Student: The target is ribonuclease VapC: MITYLVDTSALWHLFRTPGALRPWEGHIAAGVLHLCEPTRAEFLYSATSPSHRDELAEELDALCLLSPVPKNAWRWVDTAQYKLSQRGQHRAAGAIDLLVCATAVHHGHTVLHVDNDFVTVAGVLKEVQQRDVRA

The starting nanobody, numbered sequentially rather than by an antibody scheme, is: EVQLVESGGGLVQAGGSLRLSCAASGFTVDGRSMGWYRQAPGKQRVVVASINTFGVIEYPDSVKGRFTISRDNAKNTVYLQMNSLKPEDTAVYYCAKIRLLRDGYAVHWGQGTQVTVSS

Predicted complex (target, then binder):
Amino acid sequence: MITYLVDTSALWHLFRTPGALRPWEGHIAAGVLHLCEPTRAEFLYSATSPSHRDELAEELDALCLLSPVPKNAWRWVDTAQYKLSQRGQHRAAGAIDLLVCATAVHHGHTVLHVDNDFVTVAGVLKEVQQRDVRA
Amino acid sequence: EVQLVESGGGLVQAGGSLRLSCAASGFTVDGRSMGWYRQAPGKQRVVVASINTFGVIEYPDSVKGRFTISRDNAKNTVYLQMNSLKPEDTAVYYCAKIRLLRDGYAVHWGQGTQVTVSS
Repeated sequence: MITYLVDTSALWHLFRTPGALRPWEGHIAAGVLHLCEPTRAEFLYSATSPSHRDELAEELDALCLLSPVPKNAWRWVDTAQYKLSQRGQHRAAGAIDLLVCATAVHHGHTVLHVDNDFVTVAGVLKEVQQRDVRA
Repeated sequence: EVQLVESGGGLVQAGGSLRLSCAASGFTVDGRSMGWYRQAPGKQRVVVASINTFGVIEYPDSVKGRFTISRDNAKNTVYLQMNSLKPEDTAVYYCAKIRLLRDGYAVHWGQGTQVTVSS
């Protein structure tokens, strides 16, 4: 069973595109969607009030299980940035995107996204698996 | 403490229109996921309109183009405008406060309002 770590870009697609959740209803029911702390914080940043934030948090908890950022994530990020720079691509992904990748690699998840940065990262760092949420 | 009270149902001829209202108390409808469901005799309750916490609206194909969900935040009320009604639209209609849950089901239901469409 493939498990997924959902990036902020995929969350926006799932919440803001009509019909986007329908292909994923079985995956949600199977509990294979996961979320890490920085992605949760980024998504909840969009809330307009404390009560709206509570509603969004409840919806995320129903959608995803938590996969914590590993303690050694920043070491992986440092190595990843170096490897990307060797290919002239150090600007292809920001620190948060690389942290999501580190977390996905640690837990054996596929990054679920709407962000070509993850495609670029996976092309250089072969341990990174990625899927566009629309595919 | 959360209450949803539907009104506006009734008997209407095919091709006609009805507007259902859902008066909410115990919470504000602004920024909340809300939906309209219907249950025909002997059938399961199914969604016919939803509006999520970001204002994204969805309809199943069976009612798309004929039904419109809206809300009036000043009245704390959600509406379902139903046009071009067909006999197969006959059902009890329920307003719901919903979650984006694993199965997408409602958290709180209203009592329901009967809509009967005669041929």

Tutor: All structures and binding changes here are computed predictions, not experimental observations.

Student: The first mutant is V56G/Y105S. The binder's Val56, in CDR2, rests against target Arg16 and Pro18, while binder Tyr105 has no steady contact. Is it expected to bind less well than the starting design?

Tutor: Yes, it is predicted to bind less well. The mutant has no reliable pose, but glycine presumably leaves those target residues uncovered. An effect of Y105S cannot be excluded.

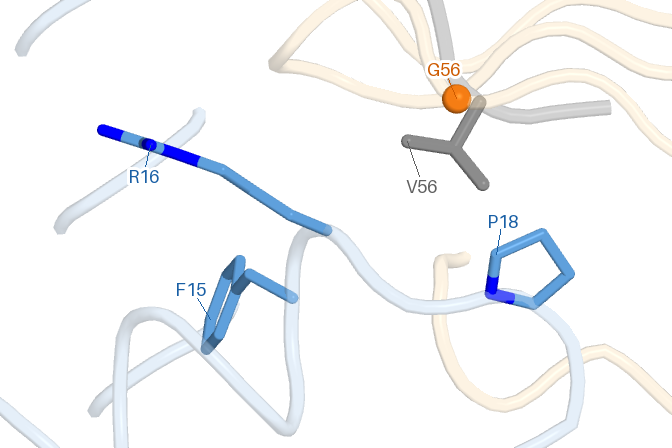
V56G near target Arg16 and Pro18, with the old side chain gray, the new residue orange and the target blue. The close-ups each come from a single predicted structure, whose polar contacts are dashed; a bond that most other predictions lack is treated as absent in the text.

Student: In CDR2, Phe54 nestles among target Trp12, Phe15, Arg16, Phe43 and Leu56. In CDR3, Arg102 grazes target Ile28 and Ala62. Is F54I/R102Y harmful or helpful?

Tutor: Harmful, the model predicts, and the new contacts are uncertain. Isoleucine is hydrophobic, but probably cannot fill this aromatic pocket as a flat ring does.

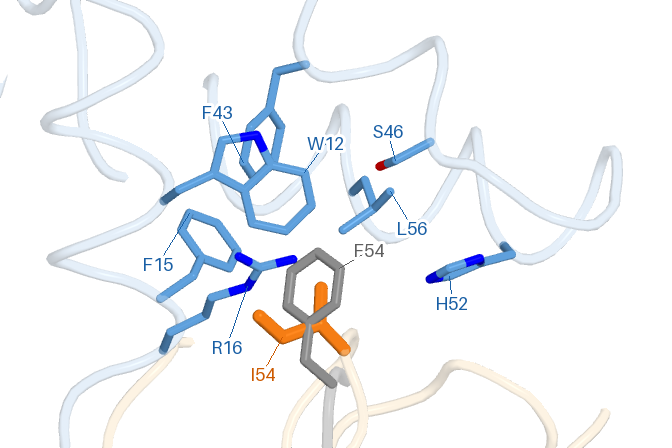
F54I among target Trp12, Phe15, Phe43 and Leu56.

Student: F54K/I57M changes that same pocket residue along with binder Ile57, which only brushes target Pro18. Is binding impaired?

Tutor: Yes, it is predicted to be severely impaired. No dependable pose emerges, though burying a charged lysine close to target Arg16 is likely costly.

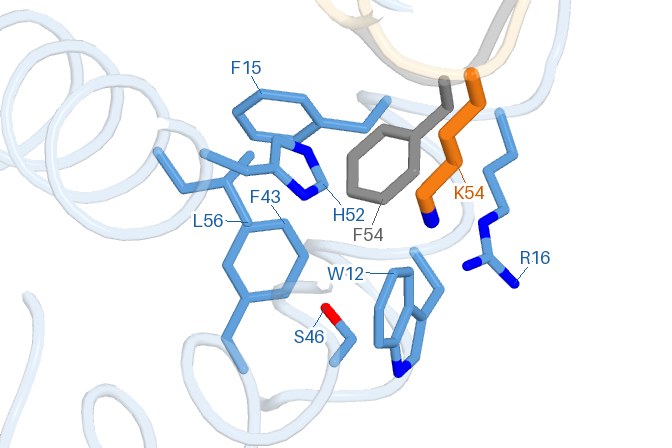
F54K laid onto the earlier design's pose, by target Trp12, Arg16 and Phe43.

Student: The binder's Glu58 lies against target Pro18 and hydrogen-bonds to the Gly19 backbone. Binder Leu100 contacts target Phe15, Leu21 and Glu59. Does E58D/L100F enhance binding?

Tutor: No, it reduces predicted binding. The geometry is unresolved: aspartate may fall short of that backbone, or phenylalanine may fit poorly in leucine's place.

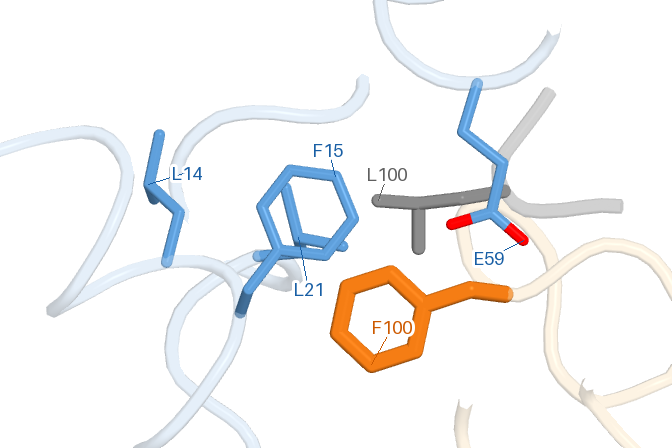
L100F beside target Phe15, Leu21 and Glu59.

Student: F54R/R99K replaces the pocket phenylalanine and binder Arg99, which skims target Glu58 and Glu59. How well does the nanobody bind afterward?

Tutor: Much less well, by prediction. Its contacts cannot be assigned, but arginine, like lysine, would bring charge into a largely nonpolar pocket.

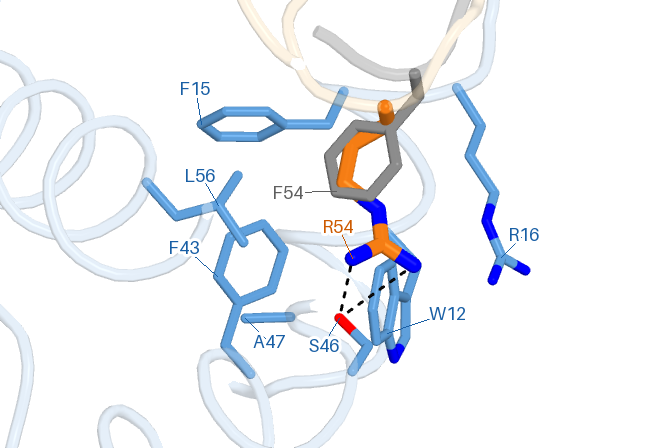
F54R among target Trp12, Phe15, Arg16 and Phe43.

Student: L100Q/R102N alters the CDR3 leucine beside target Phe15 and Leu21, plus the binder's lightly engaged Arg102. Would one anticipate a drop in predicted binding?

Tutor: Yes, a large drop is predicted, with no trustworthy pose. A polar amide is plausibly a poor substitute for leucine's hydrophobic fit.

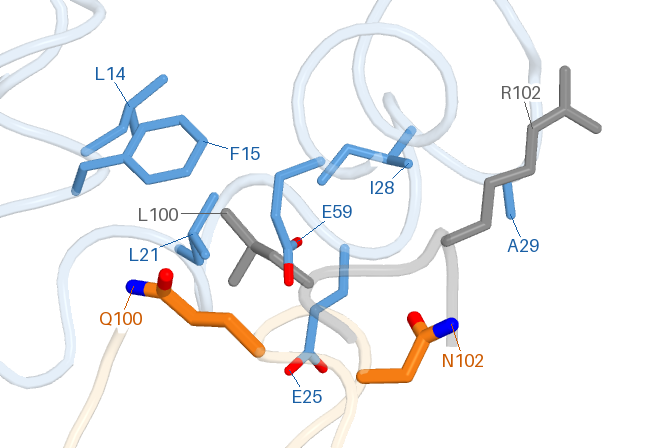
L100Q/R102N near target Phe15, Leu21 and Ile28.

Student: E58N/R102L changes the binder glutamate that reaches target Gly19 and the arginine near target Ile28. Does it harm or help the complex?

Tutor: It is predicted to harm it. The placement is unclear, but asparagine, like aspartate, is shorter than glutamate and may lose its contacts.

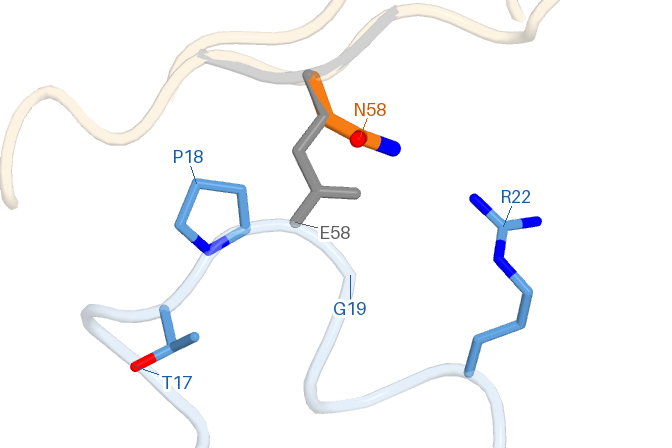
E58N laid onto the earlier design's pose, by target Pro18 and Gly19.

Student: V56Q/R102G swaps the valine covering target Arg16 and Pro18 and that same peripheral arginine. Does binding suffer?

Tutor: Yes, modelled binding is impaired, so the starting design remains the best so far. Without a settled pose, one can only infer that compact, nonpolar valine suits this surface better than glutamine or glycine.

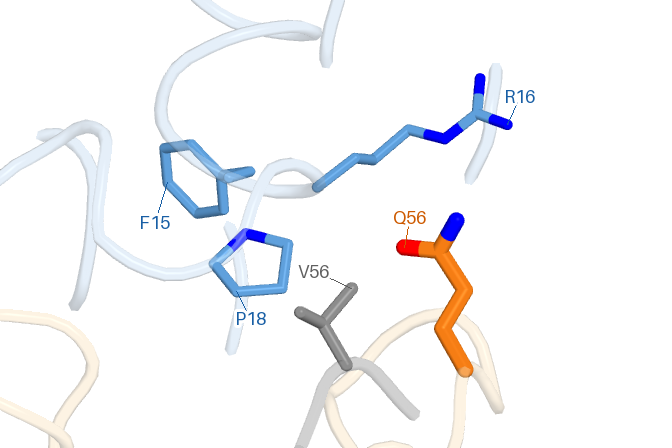
V56Q beside target Phe15, Arg16 and Pro18.

Student: Binder Thr53 leans on target Glu59, and binder Leu101 on target Ala62. Does T53S/L101A enhance binding?

Tutor: Yes, it enhances predicted binding, and both mutations carry forward. Ser53 hydrogen-bonds to target Glu59 and makes a backbone hydrogen bond with target His52, while Ala101 has no lasting contact. Binder Ser33 gains a backbone hydrogen bond to target Glu55. Smaller side chains may let the loops settle against this helix.

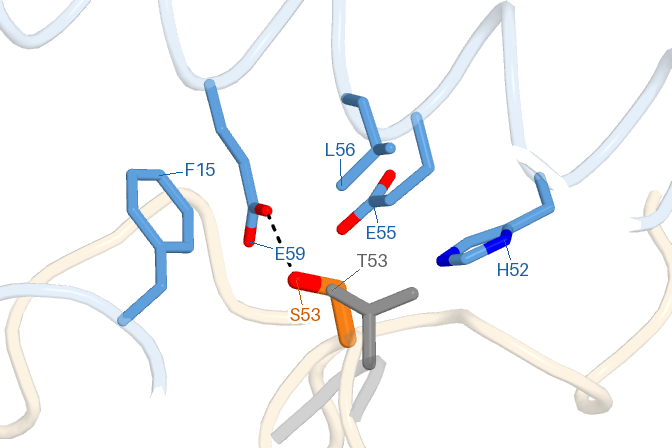
T53S near target His52, Glu55 and Glu59.

Student: In CDR1, Thr28 hydrogen-bonds to target Ser51, and Val29 has no stable target contact. How well does T28S/V29L bind?

Tutor: Better than before, the model suggests, making it the best design so far. Ser28 forms a backbone hydrogen bond with target Ser51. Binder Asp30 gains one too, plus a hydrogen bond to target Ser49. Leu29 stays unengaged, so the benefit may come from loop shape.

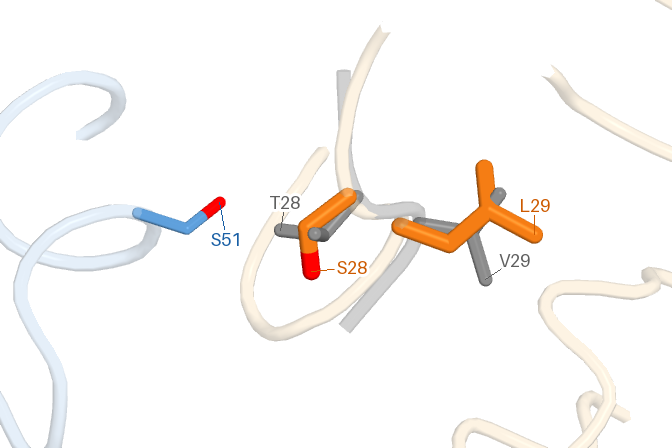
T28S/V29L beside target Ser51.

Student: D30Y/L100V replaces that aspartate and the leucine now touching target Phe15, Leu21, Glu59 and Leu63. Is it expected to bind less well than the best design so far?

Tutor: Yes, it is expected to bind much less well. Tyr30 hydrogen-bonds to target Thr48 and lies against His52, while Val100 makes only a backbone hydrogen bond to target Glu59. Binder Ser28, Arg32 and Ser53 lose hydrogen bonds. Both a disturbed CDR1 and lost hydrophobic packing could contribute.

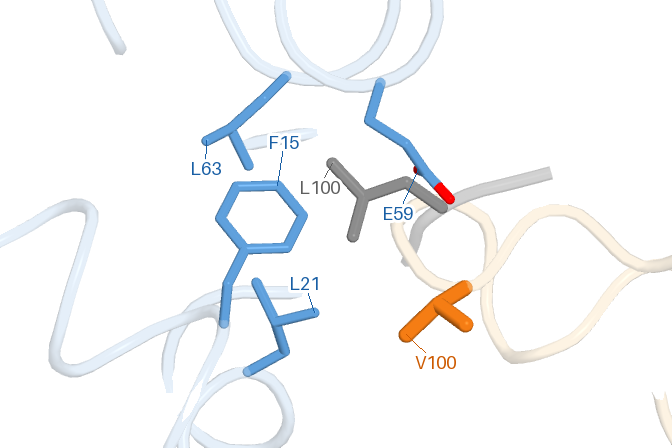
L100V near target Phe15, Leu21, Glu59 and Leu63.

Student: D30H/K97R changes the aspartate holding target Ser49 and Ser51, and binder Lys97, which salt-bridges target Glu55. Harmful or helpful?

Tutor: Very harmful, in the prediction. His30 scarcely reaches the target, and Arg97 pairs with target Glu58 instead. Binder Ser28 and Arg32 release target Ser51, and Leu100 leaves target Phe15. Aspartate's small carboxylate may organize CDR1 in a way rings cannot.

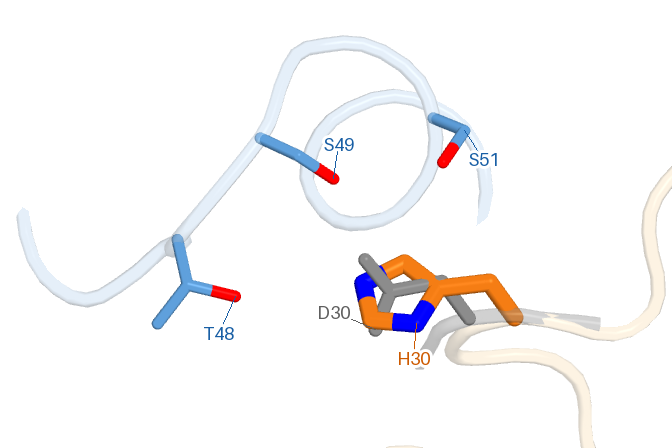
D30H by target Thr48, Ser49 and Ser51.

Student: D30S/F54S puts serine in place of both that hydrogen-bonding aspartate and the pocket phenylalanine. Is binding impaired?

Tutor: Yes, computed binding falls sharply, and the pose is uncertain. Serine probably leaves the pocket mostly empty, perhaps compounded by a looser CDR1.

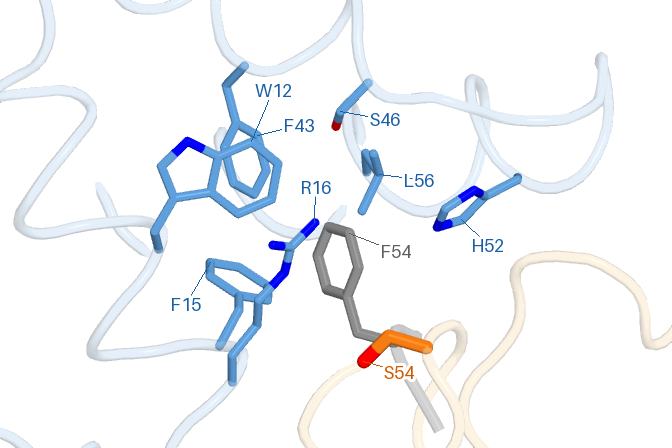
F54S laid onto the earlier design's pose, among target Trp12, Phe15 and Phe43.

Student: Binder Ser33 hydrogen-bonds to target Glu55 and Glu59, while binder Asp103 grazes target Glu25. Does S33N/D103G strengthen binding?

Tutor: Yes, predicted binding improves, and both mutations are kept. Asn33 retains those bonds and also presses against Glu55. Binder Arg99 gains salt bridges to target Glu58 and Glu59, and Leu100 a backbone hydrogen bond to Glu59. In exchange, binder Ser53, Phe54 and Glu58 lose their links to target Glu59, His52 and Gly19, respectively. Gly103 still only grazes Glu25, but removing an acid there may ease repulsion.

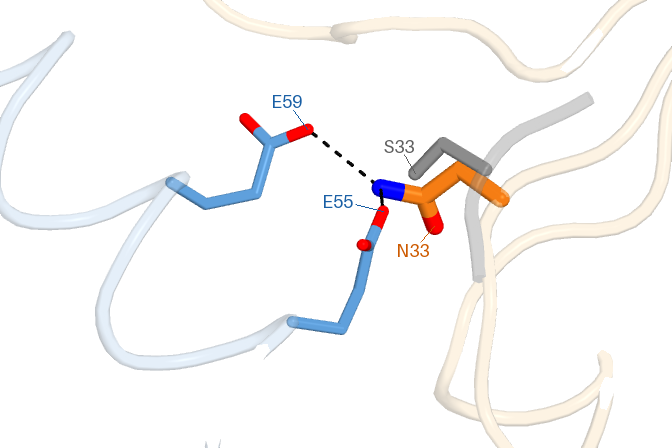
S33N beside target Glu55 and Glu59.

Student: Binder Arg32 salt-bridges target Glu55 and Glu58 and hydrogen-bonds to Ser51. Binder Ser53 has a backbone hydrogen bond with target His52. After R32Y/S53H, how is binding?

Tutor: Far poorer, according to the model, with no clear pose. Tyrosine cannot replace the salt bridges, and histidine may crowd the helix.

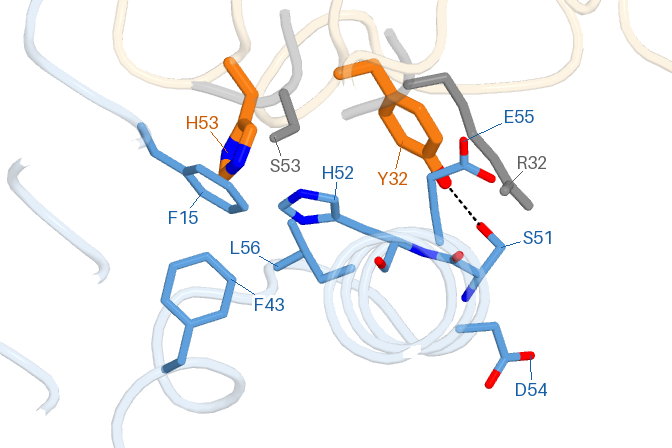
R32Y/S53H near target Ser51, His52 and Glu55.

Student: Binder Gly31 lightly touches target His52 and Glu55, and binder Glu58 rests on target Pro18. Would G31T/E58L be expected to bind less well?

Tutor: Yes, a large loss is expected. Thr31 meets target His52 and Leu58 keeps the Pro18 contact, but binder Ser28, Asp30 and Arg32 lose hydrogen bonds to target Ser49 or Ser51. Replacing glycine may distort CDR1.

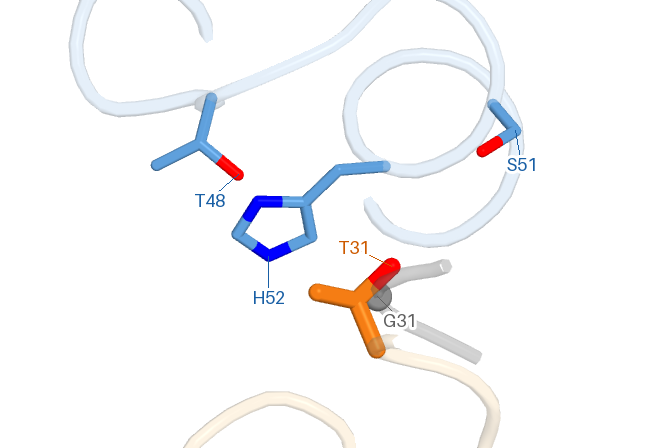
G31T by target Thr48, Ser51 and His52.

Student: Binder Arg99 now bridges target Glu58 and Glu59 and touches Ala62, while binder Gly103 skirts target Glu25. Does R99K/G103H hurt or help?

Tutor: It is predicted to hurt greatly. Lys99 keeps only the salt bridge to target Glu58. His103 settles against target Glu25 and Phe54 regains target His52, but binder Arg102 loses its hold on target Ile28 and Ala62. Lysine probably cannot span both acids as arginine's broad tip does, and histidine may shift CDR3.

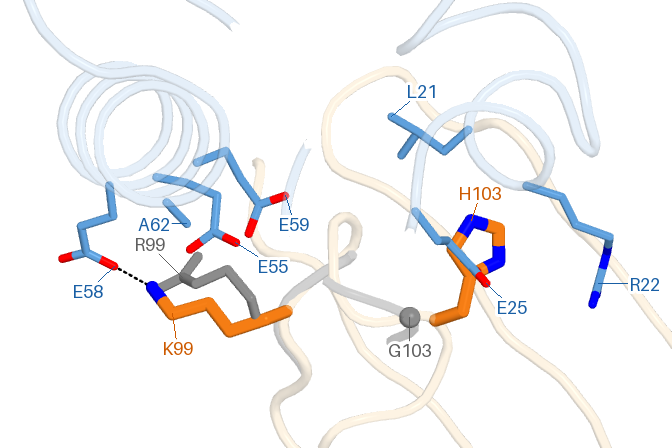
R99K/G103H near target Glu25, Glu58 and Glu59.

Student: R32A/R102N removes the arginine pairing with target Glu55 and Glu58, and the one contacting target Ile28 and the Ala62 backbone. Is binding impaired?

Tutor: Yes, heavily so in the prediction. Ala32 and Asn102 make only glancing contacts. Binder Ser28 and Asn33 lose hydrogen bonds, although binder Phe54 and Glu58 recover target His52 and Gly19. Losing positive charge beside the acidic helix is a likely cause.

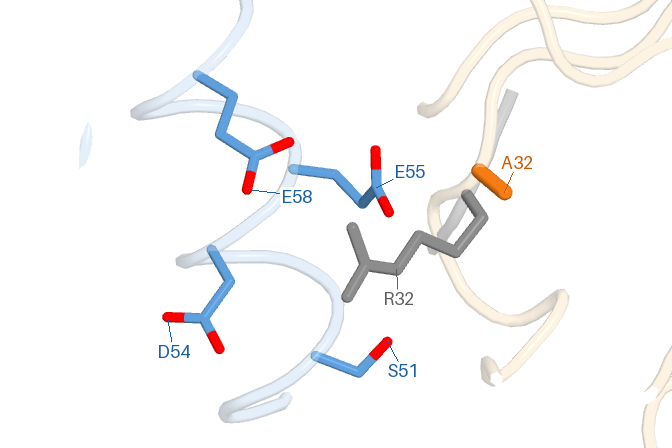
R32A near target Ser51, Glu55 and Glu58.

Student: Which design is best overall?

Tutor: The one carrying T28S/V29L/S33N/T53S/L101A/D103G. It has a confidently modelled interface and is predicted to bind far better than the start: EVQLVESGGGLVQAGGSLRLSCAASGFSLDGRNMGWYRQAPGKQRVVVASINSFGVIEYPDSVKGRFTISRDNAKNTVYLQMNSLKPEDTAVYYCAKIRLARGGYAVHWGQGTQVTVSS

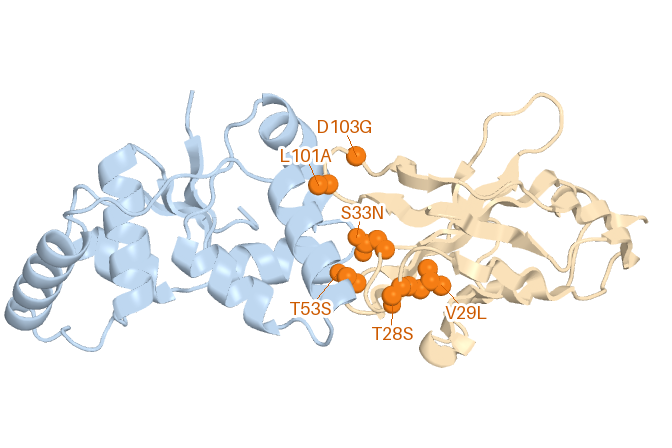
The final complex, with the target pale blue, the binder pale orange and the changed side chains as orange spheres.

Student: What does this target want from a binder?

Tutor: The mutations come in pairs, so individual roles are inferred. The predictions favor aromatic Phe54 in the pocket around target Trp12, Phe15 and Phe43, supported by the binder's aliphatic Val56 and Leu100. Facing target Glu55, Glu58 and Glu59, they favor positive Arg32, Lys97 and Arg99, with Asn33 donating hydrogen bonds. Binder Ser28, Asp30 and Gly31 suit the stretch around target Ser51, and small residues suit binder positions 53, 101 and 103. The predictions disfavor charged or polar residues in the pocket, added bulk at binder positions 30 and 31, and loss of the arginines facing the acidic helix.